Side-chain replacements in a nanobody against an abasic site processing protein

The target was the abasic site processing protein from Gemmatimonadota: MCGRYTLTAPEGALVEAFDVPSLTFDLQPRYNIAPGQPCPVVGEDREGRRIGLLEWGLLPAWKDEPKGPFINARAESVATKASFRDAFRRRRCLIPADGFYEWKTEDGKKRPYWLHPSDEGLLSFAGIWESWSRPGQEPRHGFAILTTDANAEVSQIHDRMPVIVEAGDRDAWLSRTSEAGALQRLTRPAPAGTLRLRPVSARVNRPSEDGPELLEPVADD

The starting binder was a nanobody of 122 residues: DVQLVESGGGLVQAGGSLRLSCAASGFTFEDHLMYWGRQAPGKGREWVSGINYDGSGTAYASSVKGRFTISRDNAKNTLYLQMNNLKPEDTALYYCARLELNPFRGYSKLYWGQGTQVTVSS

Computed backbone of the complex, before any changes:
Amino acid sequence: MCGRYTLTAPEGALVEAFDVPSLTFDLQPRYNIAPGQPCPVVGEDREGRRIGLLEWGLLPAWKDEPKGPFINARAESVATKASFRDAFRRRRCLIPADGFYEWKTEDGKKRPYWLHPSDEGLLSFAGIWESWSRPGQEPRHGFAILTTDANAEVSQIHDRMPVIVEAGDRDAWLSRTSEAGALQRLTRPAPAGTLRLRPVSARVNRPSEDGPELLEPVADD
Amino acid sequence: DVQLVESGGGLVQAGGSLRLSCAASGFTFEDHLMYWGRQAPGKGREWVSGINYDGSGTAYASSVKGRFTISRDNAKNTLYLQMNNLKPEDTALYYCARLELNPFRGYSKLYWGQGTQVTVSS
């Protein structure tokens, strides 16, 4: 499952890539984004496209005492599962990233790898979001990243990958008028060659670590 | 214009039942979380029940759980509250509400209807 990612891009890159106005919050490079943290997310409504800060962890709006939030949703079932189907229909989003981590199990040890675009550009993960609110409590706005079967390069280390939405498909993914069949076709694994793998330090295992040294390559033994 | 118009209130004896309705207009009803709230004399507003977009998920305040049932009919743009086994403590002005939360624009708004009076005699 996708449970860690990076967003080191400056504001201007996000504004240009997603065709959004200037951000209303300070953007800092982040090298170890983990569940429960506030993250930049691209959303669209009738008045346009914006980037907001949402918690990584979707809470279904109707639950009284939700257990831990959902950080992922499987693309194969997202349209039909009760926790996700309404958000998939009405509250899709994009999650900007420049890479993500996955761990490979080798000889009983888990080794982290940073997966990043071959063209060194930005990724956008397909996501869904939800707001959870009750009187007397602060609202919680959360998202989940859609996952799919791993493509050729990701399958070397893990059997799942985030759904990556190509730049030319971002409008269709966010549009309220897109049909379910068209959306489902956008959730397939990214083509082979989209990503490259870099072995990195196990320091990334600690969510409190955050700095450019986390991306330094390490020996693969 | 957003309008929420409640109906179905009235005077009822303890143990009785009422069904409230809320007719919604001026917005895409199925795109919104809907709530029932109430305000008893001399008290603040209290959340009673909520329902998700397609009606598949519901939530209730502990004081009404098991006695009240929220539902919606998205084809008719109508929200309902079935109230059974009413108690004098349920006496209040009941109103429906539309919750608008927009994390991308940094606001939340709660639109209330005018309300319908429910009076439960002992």

The site centred on a group of target strands bearing the nonpolar residues V41, L54 and W129, against which the binder placed P103 and F104 of its third complementarity-determining region (CDR3). Nearby, binder R105 met target D45 and E47, while CDR2 lay against target W62, D86 and R91. Numbering is sequential along each chain and follows no antibody scheme. All structures and outcomes here came from computation rather than measurement. Each design was built on the best one so far, called the baseline.

Next to the starting baseline, the T58->G + R105->E design was predicted to bind worse. Binder R105 had formed salt bridges with target D45 and E47, whereas T58 had only grazed target W62. The new complex could not be modelled reliably. A glutamate facing two carboxylates would plausibly be repelled, although its effect could not be separated from that of the glycine.

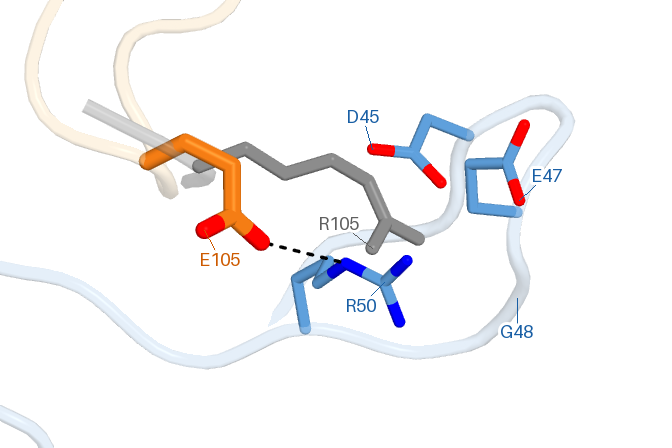
Binder R105->E beside target D45, E47 and R50, with the old side chain gray, the new one orange and the target residues blue. Throughout, dashed lines are the polar contacts of just the one model drawn; the description keeps to bonds found in a majority of the models.

Introducing Y53->L + L101->V gave much tighter predicted binding. Binder Y53 had rested on target D86 and R91; the leucine lay against D86 and R90 and made a backbone hydrogen bond to D86. At binder position 101, valine kept the contact with target S131 and exchanged H141 for W129. Binder Y35 also gained a hydrogen bond to target R134. The smaller side chains may have let the loops settle more closely, but neither could be credited alone. Both entered the baseline.

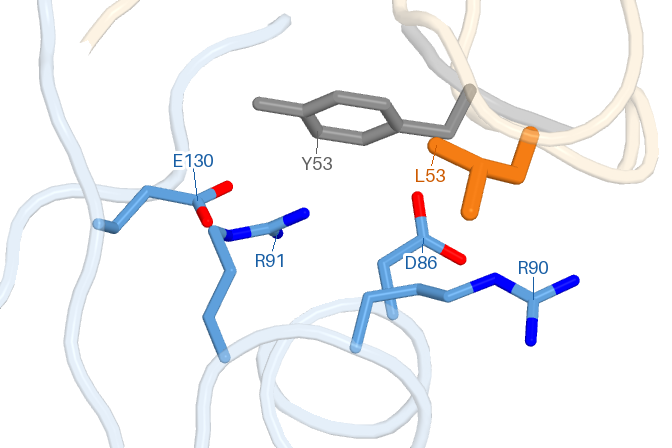
Binder Y53->L with target D86, R90, R91 and E130.

The complex bearing N52->Y + S108->I + L110->A was predicted to be far looser than the baseline. Binder N52 had touched target W62 and D86, binder S108 had hydrogen-bonded to target S133, and binder L110 had rested on target P135. No dependable structure emerged to show which replacement did the damage.

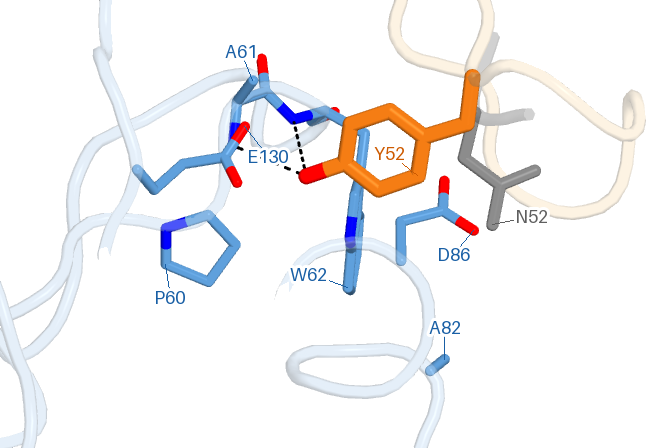
Binder N52->Y with target A61, W62, D86 and E130.

For Y35->R + S108->V, the computed verdict was strongly detrimental. Binder Y35 had hydrogen-bonded to target R134 and the backbone of A61. The arginine instead reached the backbone of target S133, bringing its positive charge close to R134. Valine at binder position 108 still touched target P139 but lacked the hydroxyl that had bonded to S133. Repulsion and lost hydrogen bonds may both have contributed.

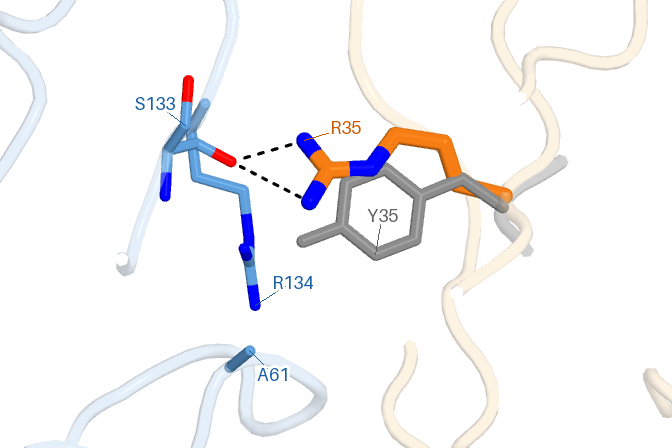
Binder Y35->R with target A61, S133 and R134.

Compared with the baseline, the R105->W design was expected to bind less well. Tryptophan spread over target D45, E47, G48 and R50 but could not reproduce the arginine's salt bridges to the two acids. Together with the earlier glutamate, this suggested that the patch favored positive charge over mere surface coverage.

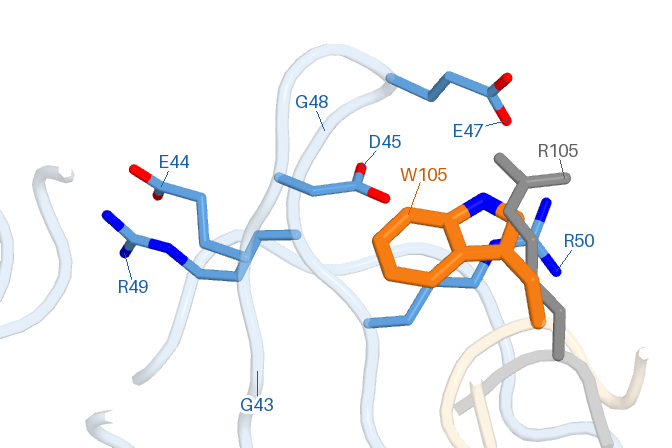
Binder R105->W with target D45, E47, G48 and R50.

With H32->N + L53->F + T58->S, modelled binding became tighter. The binder shifted, and its residue 53 moved from target D86 and R90 to R91, W129, E130 and S131, a surface that apparently suited a flat, nonpolar ring. Binder S58 formed a hydrogen bond with target W62 through their backbones, while position 32 made no persistent contact before or after. Binder Y35 gave up its bonds to target A61 and R134 and gained contact with P135. The individual contributions were unresolved, and all three replacements were carried forward.

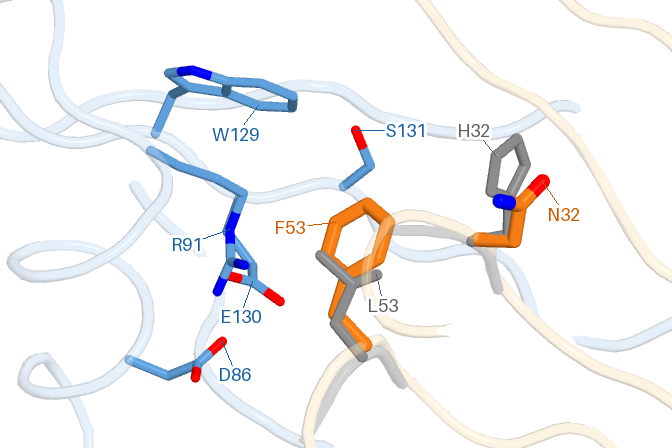
Binder L53->F and H32->N with target D86, R91, W129, E130 and S131, the old binder superimposed on the new pose.

The predicted complex with S56->T was about as tight as the baseline. Serine had only brushed target A61, W62 and K63, and threonine just skimmed A61. An extra methyl group at this margin seemed to matter little, and serine was retained.

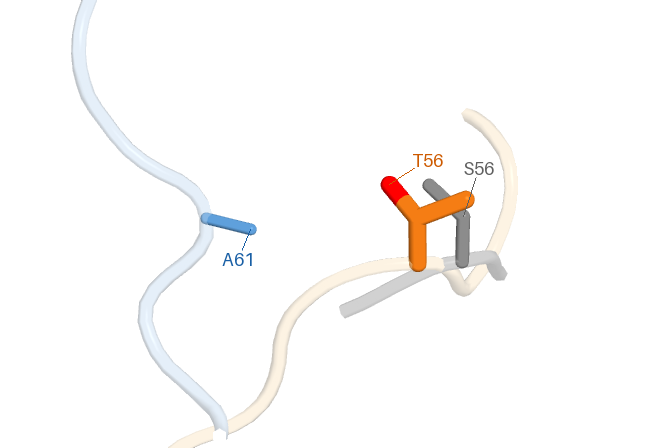
Binder S56->T beside target A61.

The computation judged F53->Y strongly detrimental. Tyrosine hydrogen-bonded to target E130 and touched D86, but lost the phenylalanine's contacts with W129 and S131. Binder contacts with target P135 and P139 changed as well. Because the two side chains differ only by a hydroxyl, accommodating that group probably drew the ring off its seat, at a cost the new hydrogen bond did not repay.

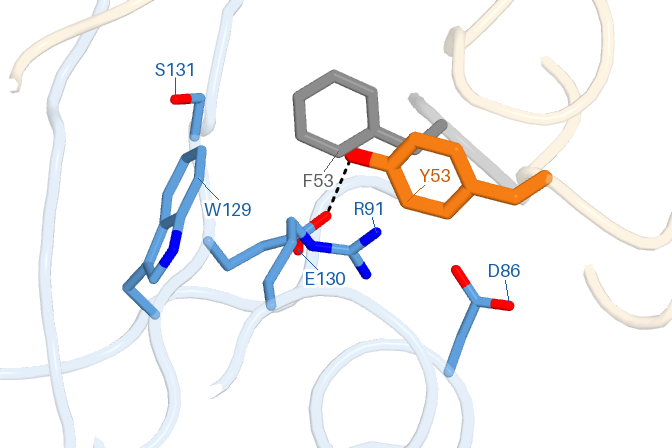
Binder F53->Y with target D86, R91, W129, E130 and S131.

Next to the baseline, the S58->N + F104->L design was predicted to bind far worse. Binder F104 had covered target V41, V42, G43, L54 and W129, and binder S58 had made the backbone bond to target W62. Leucine may have been too small for the hydrophobic patch, but without a reliable model or a single replacement this remained conjecture.

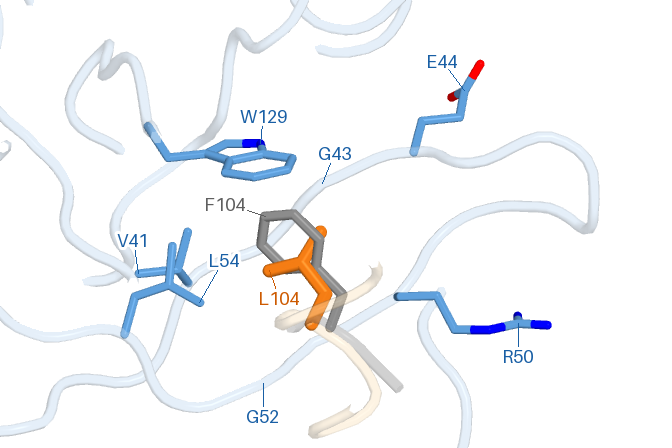
Binder F104->L with target V41, G43, L54 and W129.

Introducing L33->I + Y35->F loosened predicted binding. Binder L33 had lain against target S131 and W132, whereas isoleucine scarcely reached S131. Phenylalanine at binder position 35 lost the tyrosine's hydrogen bond to target S133 and its contact with P135. Binder F53 also came away from target W129, E130 and S131, so the disturbance appeared to spread from CDR1 into CDR2.

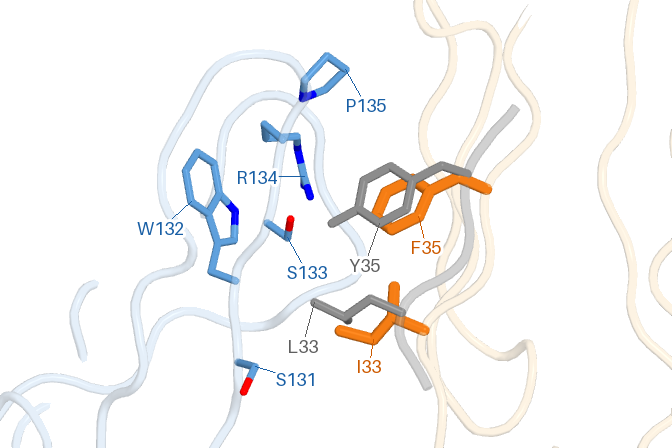
Binder L33->I and Y35->F with target S131, W132, S133 and P135.

The complex bearing L33->K + G50->R + P103->I was expected to be much looser than the baseline. Binder L33 had contacted target S131 and W132, and binder P103 had fitted against target L54, W129 and H141; binder G50 had no lasting contact. The new binder could not be placed with confidence. Two added charges and the loss of proline's rigidity were all possible causes.

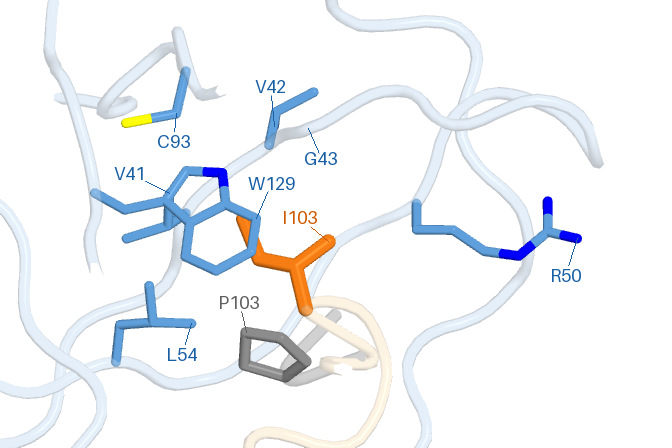
Binder P103->I with target V41, L54, C93 and W129.

For N52->Y alone, the computed verdict was strongly detrimental. In this baseline the asparagine lightly touched target A61 and E130. Tyrosine lay against A61, W62, D86 and E130 and hydrogen-bonded to R91 and E130, but its binder neighbor F53 lost target W129, E130 and S131. The larger residue seemed to win its contacts by displacing a more valuable ring.

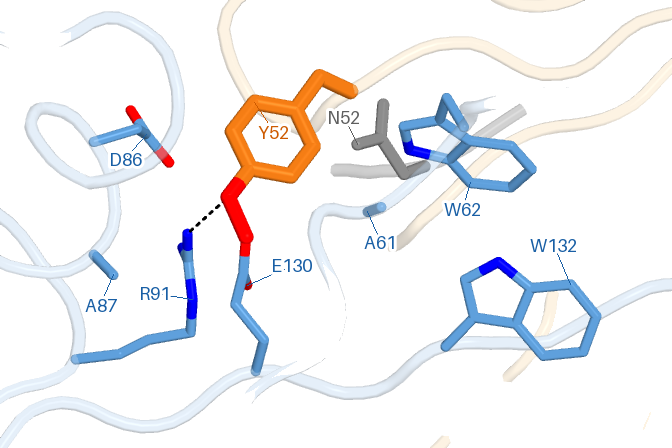
Binder N52->Y with target A61, W62, D86, R91 and E130.

Relative to the baseline, the G57->S design bound far worse in the prediction. Serine made fuller contact with target W62 than glycine had, but the binder shifted. Its D31 lost a salt bridge to target R176, its Y35 left target P135, and its F53 left target W129. Glycine may have allowed a close approach or a loop conformation that even a small side chain disturbed.

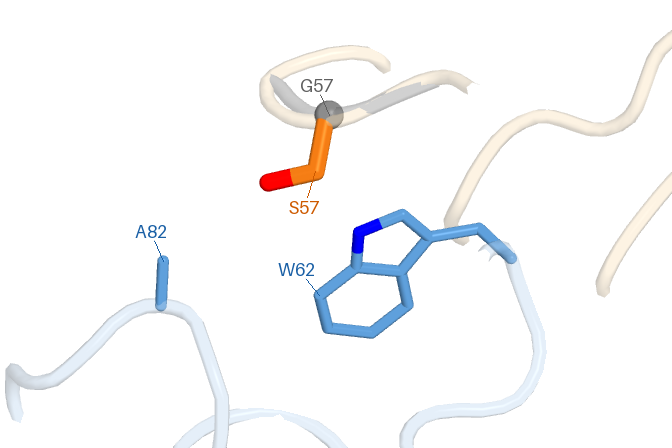
Binder G57->S with target W62 and A82, the old binder superimposed on the new pose.

Introducing D54->A gave tighter predicted binding. The binder's aspartate had sat against target D86, placing two negative charges together. Alanine kept the contact without the charge, so relief of repulsion was the likely explanation. This design became the baseline.

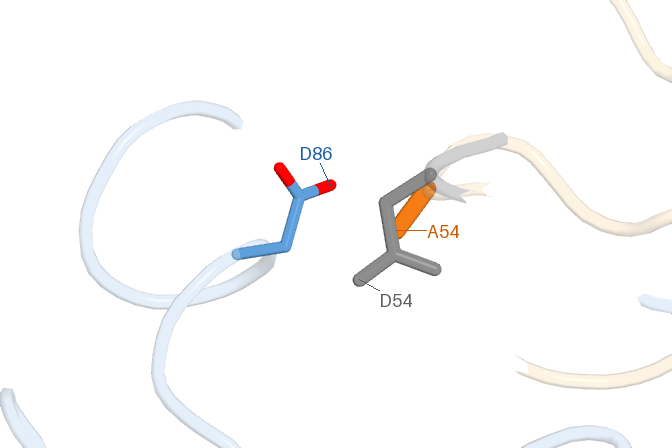
Binder D54->A beside target D86.

The modelled complex with F53->Y + V101->I was far looser than this baseline. Tyrosine kept only target R91 among the phenylalanine's partners, and isoleucine kept target P139 but lost H141. The result agreed with that of F53->Y alone, leaving the isoleucine's share uncertain.

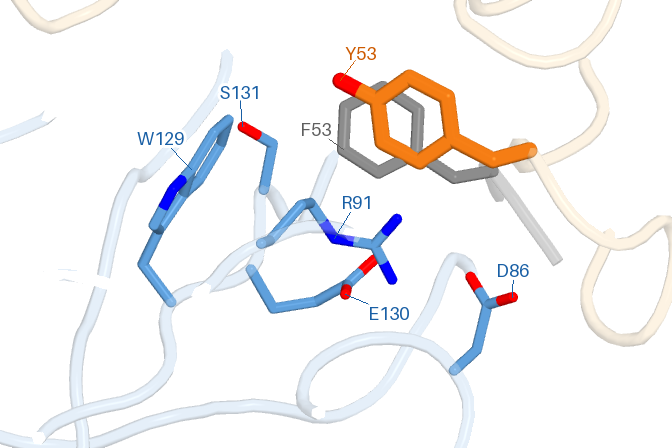
Binder F53->Y with target R91, W129, E130 and S131.

The best design therefore carried H32->N + Y53->F + D54->A + T58->S + L101->V. Its interface was modelled with confidence, and it was predicted to bind far better than the starting nanobody.

Its sequence was: DVQLVESGGGLVQAGGSLRLSCAASGFTFEDNLMYWGRQAPGKGREWVSGINFAGSGSAYASSVKGRFTISRDNAKNTLYLQMNNLKPEDTALYYCARLEVNPFRGYSKLYWGQGTQVTVSS

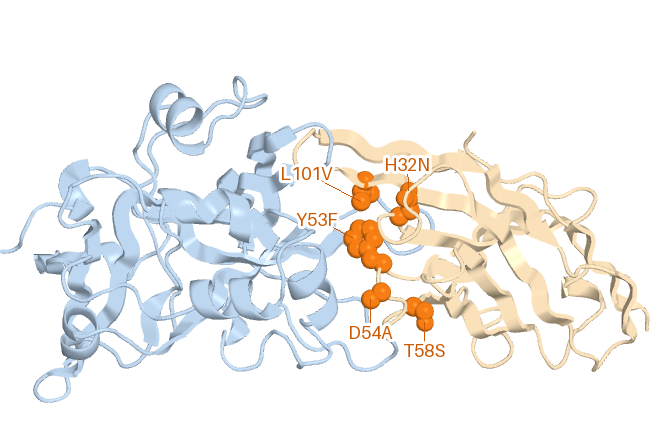
The whole final complex, with the target pale blue, the binder pale orange and the side chains that differ from the start shown as orange spheres.

Overall, the predictions favored nonpolar binder residues gathered around target W129: F53 from CDR2, and P103 and F104 from CDR3, with the compact V101 against target P139 and H141. Beside them, binder L33 covered target S131 and W132, and binder Y35 supplied a hydrogen bond to target S133. Complementary charges completed the interface, pairing binder R105, E30 and D31 with target D45, R90 and R176, respectively. Evidence for binder positions 33, 35, 101, 103 and 104 came only from contacts and combined replacements, and positions 30 and 31 were never varied.

The clearest predicted preferences in the binder were for phenylalanine over tyrosine at 53, a small neutral residue at 54, glycine at 57, asparagine over a bulky ring at 52, and positive charge at 105. The predictions disfavored an acid beside target D86 and, less certainly, a base beside target R134. They also disfavored new contacts, even hydrogen bonds, that came at the price of moving the binder's ring at 53 away from target W129.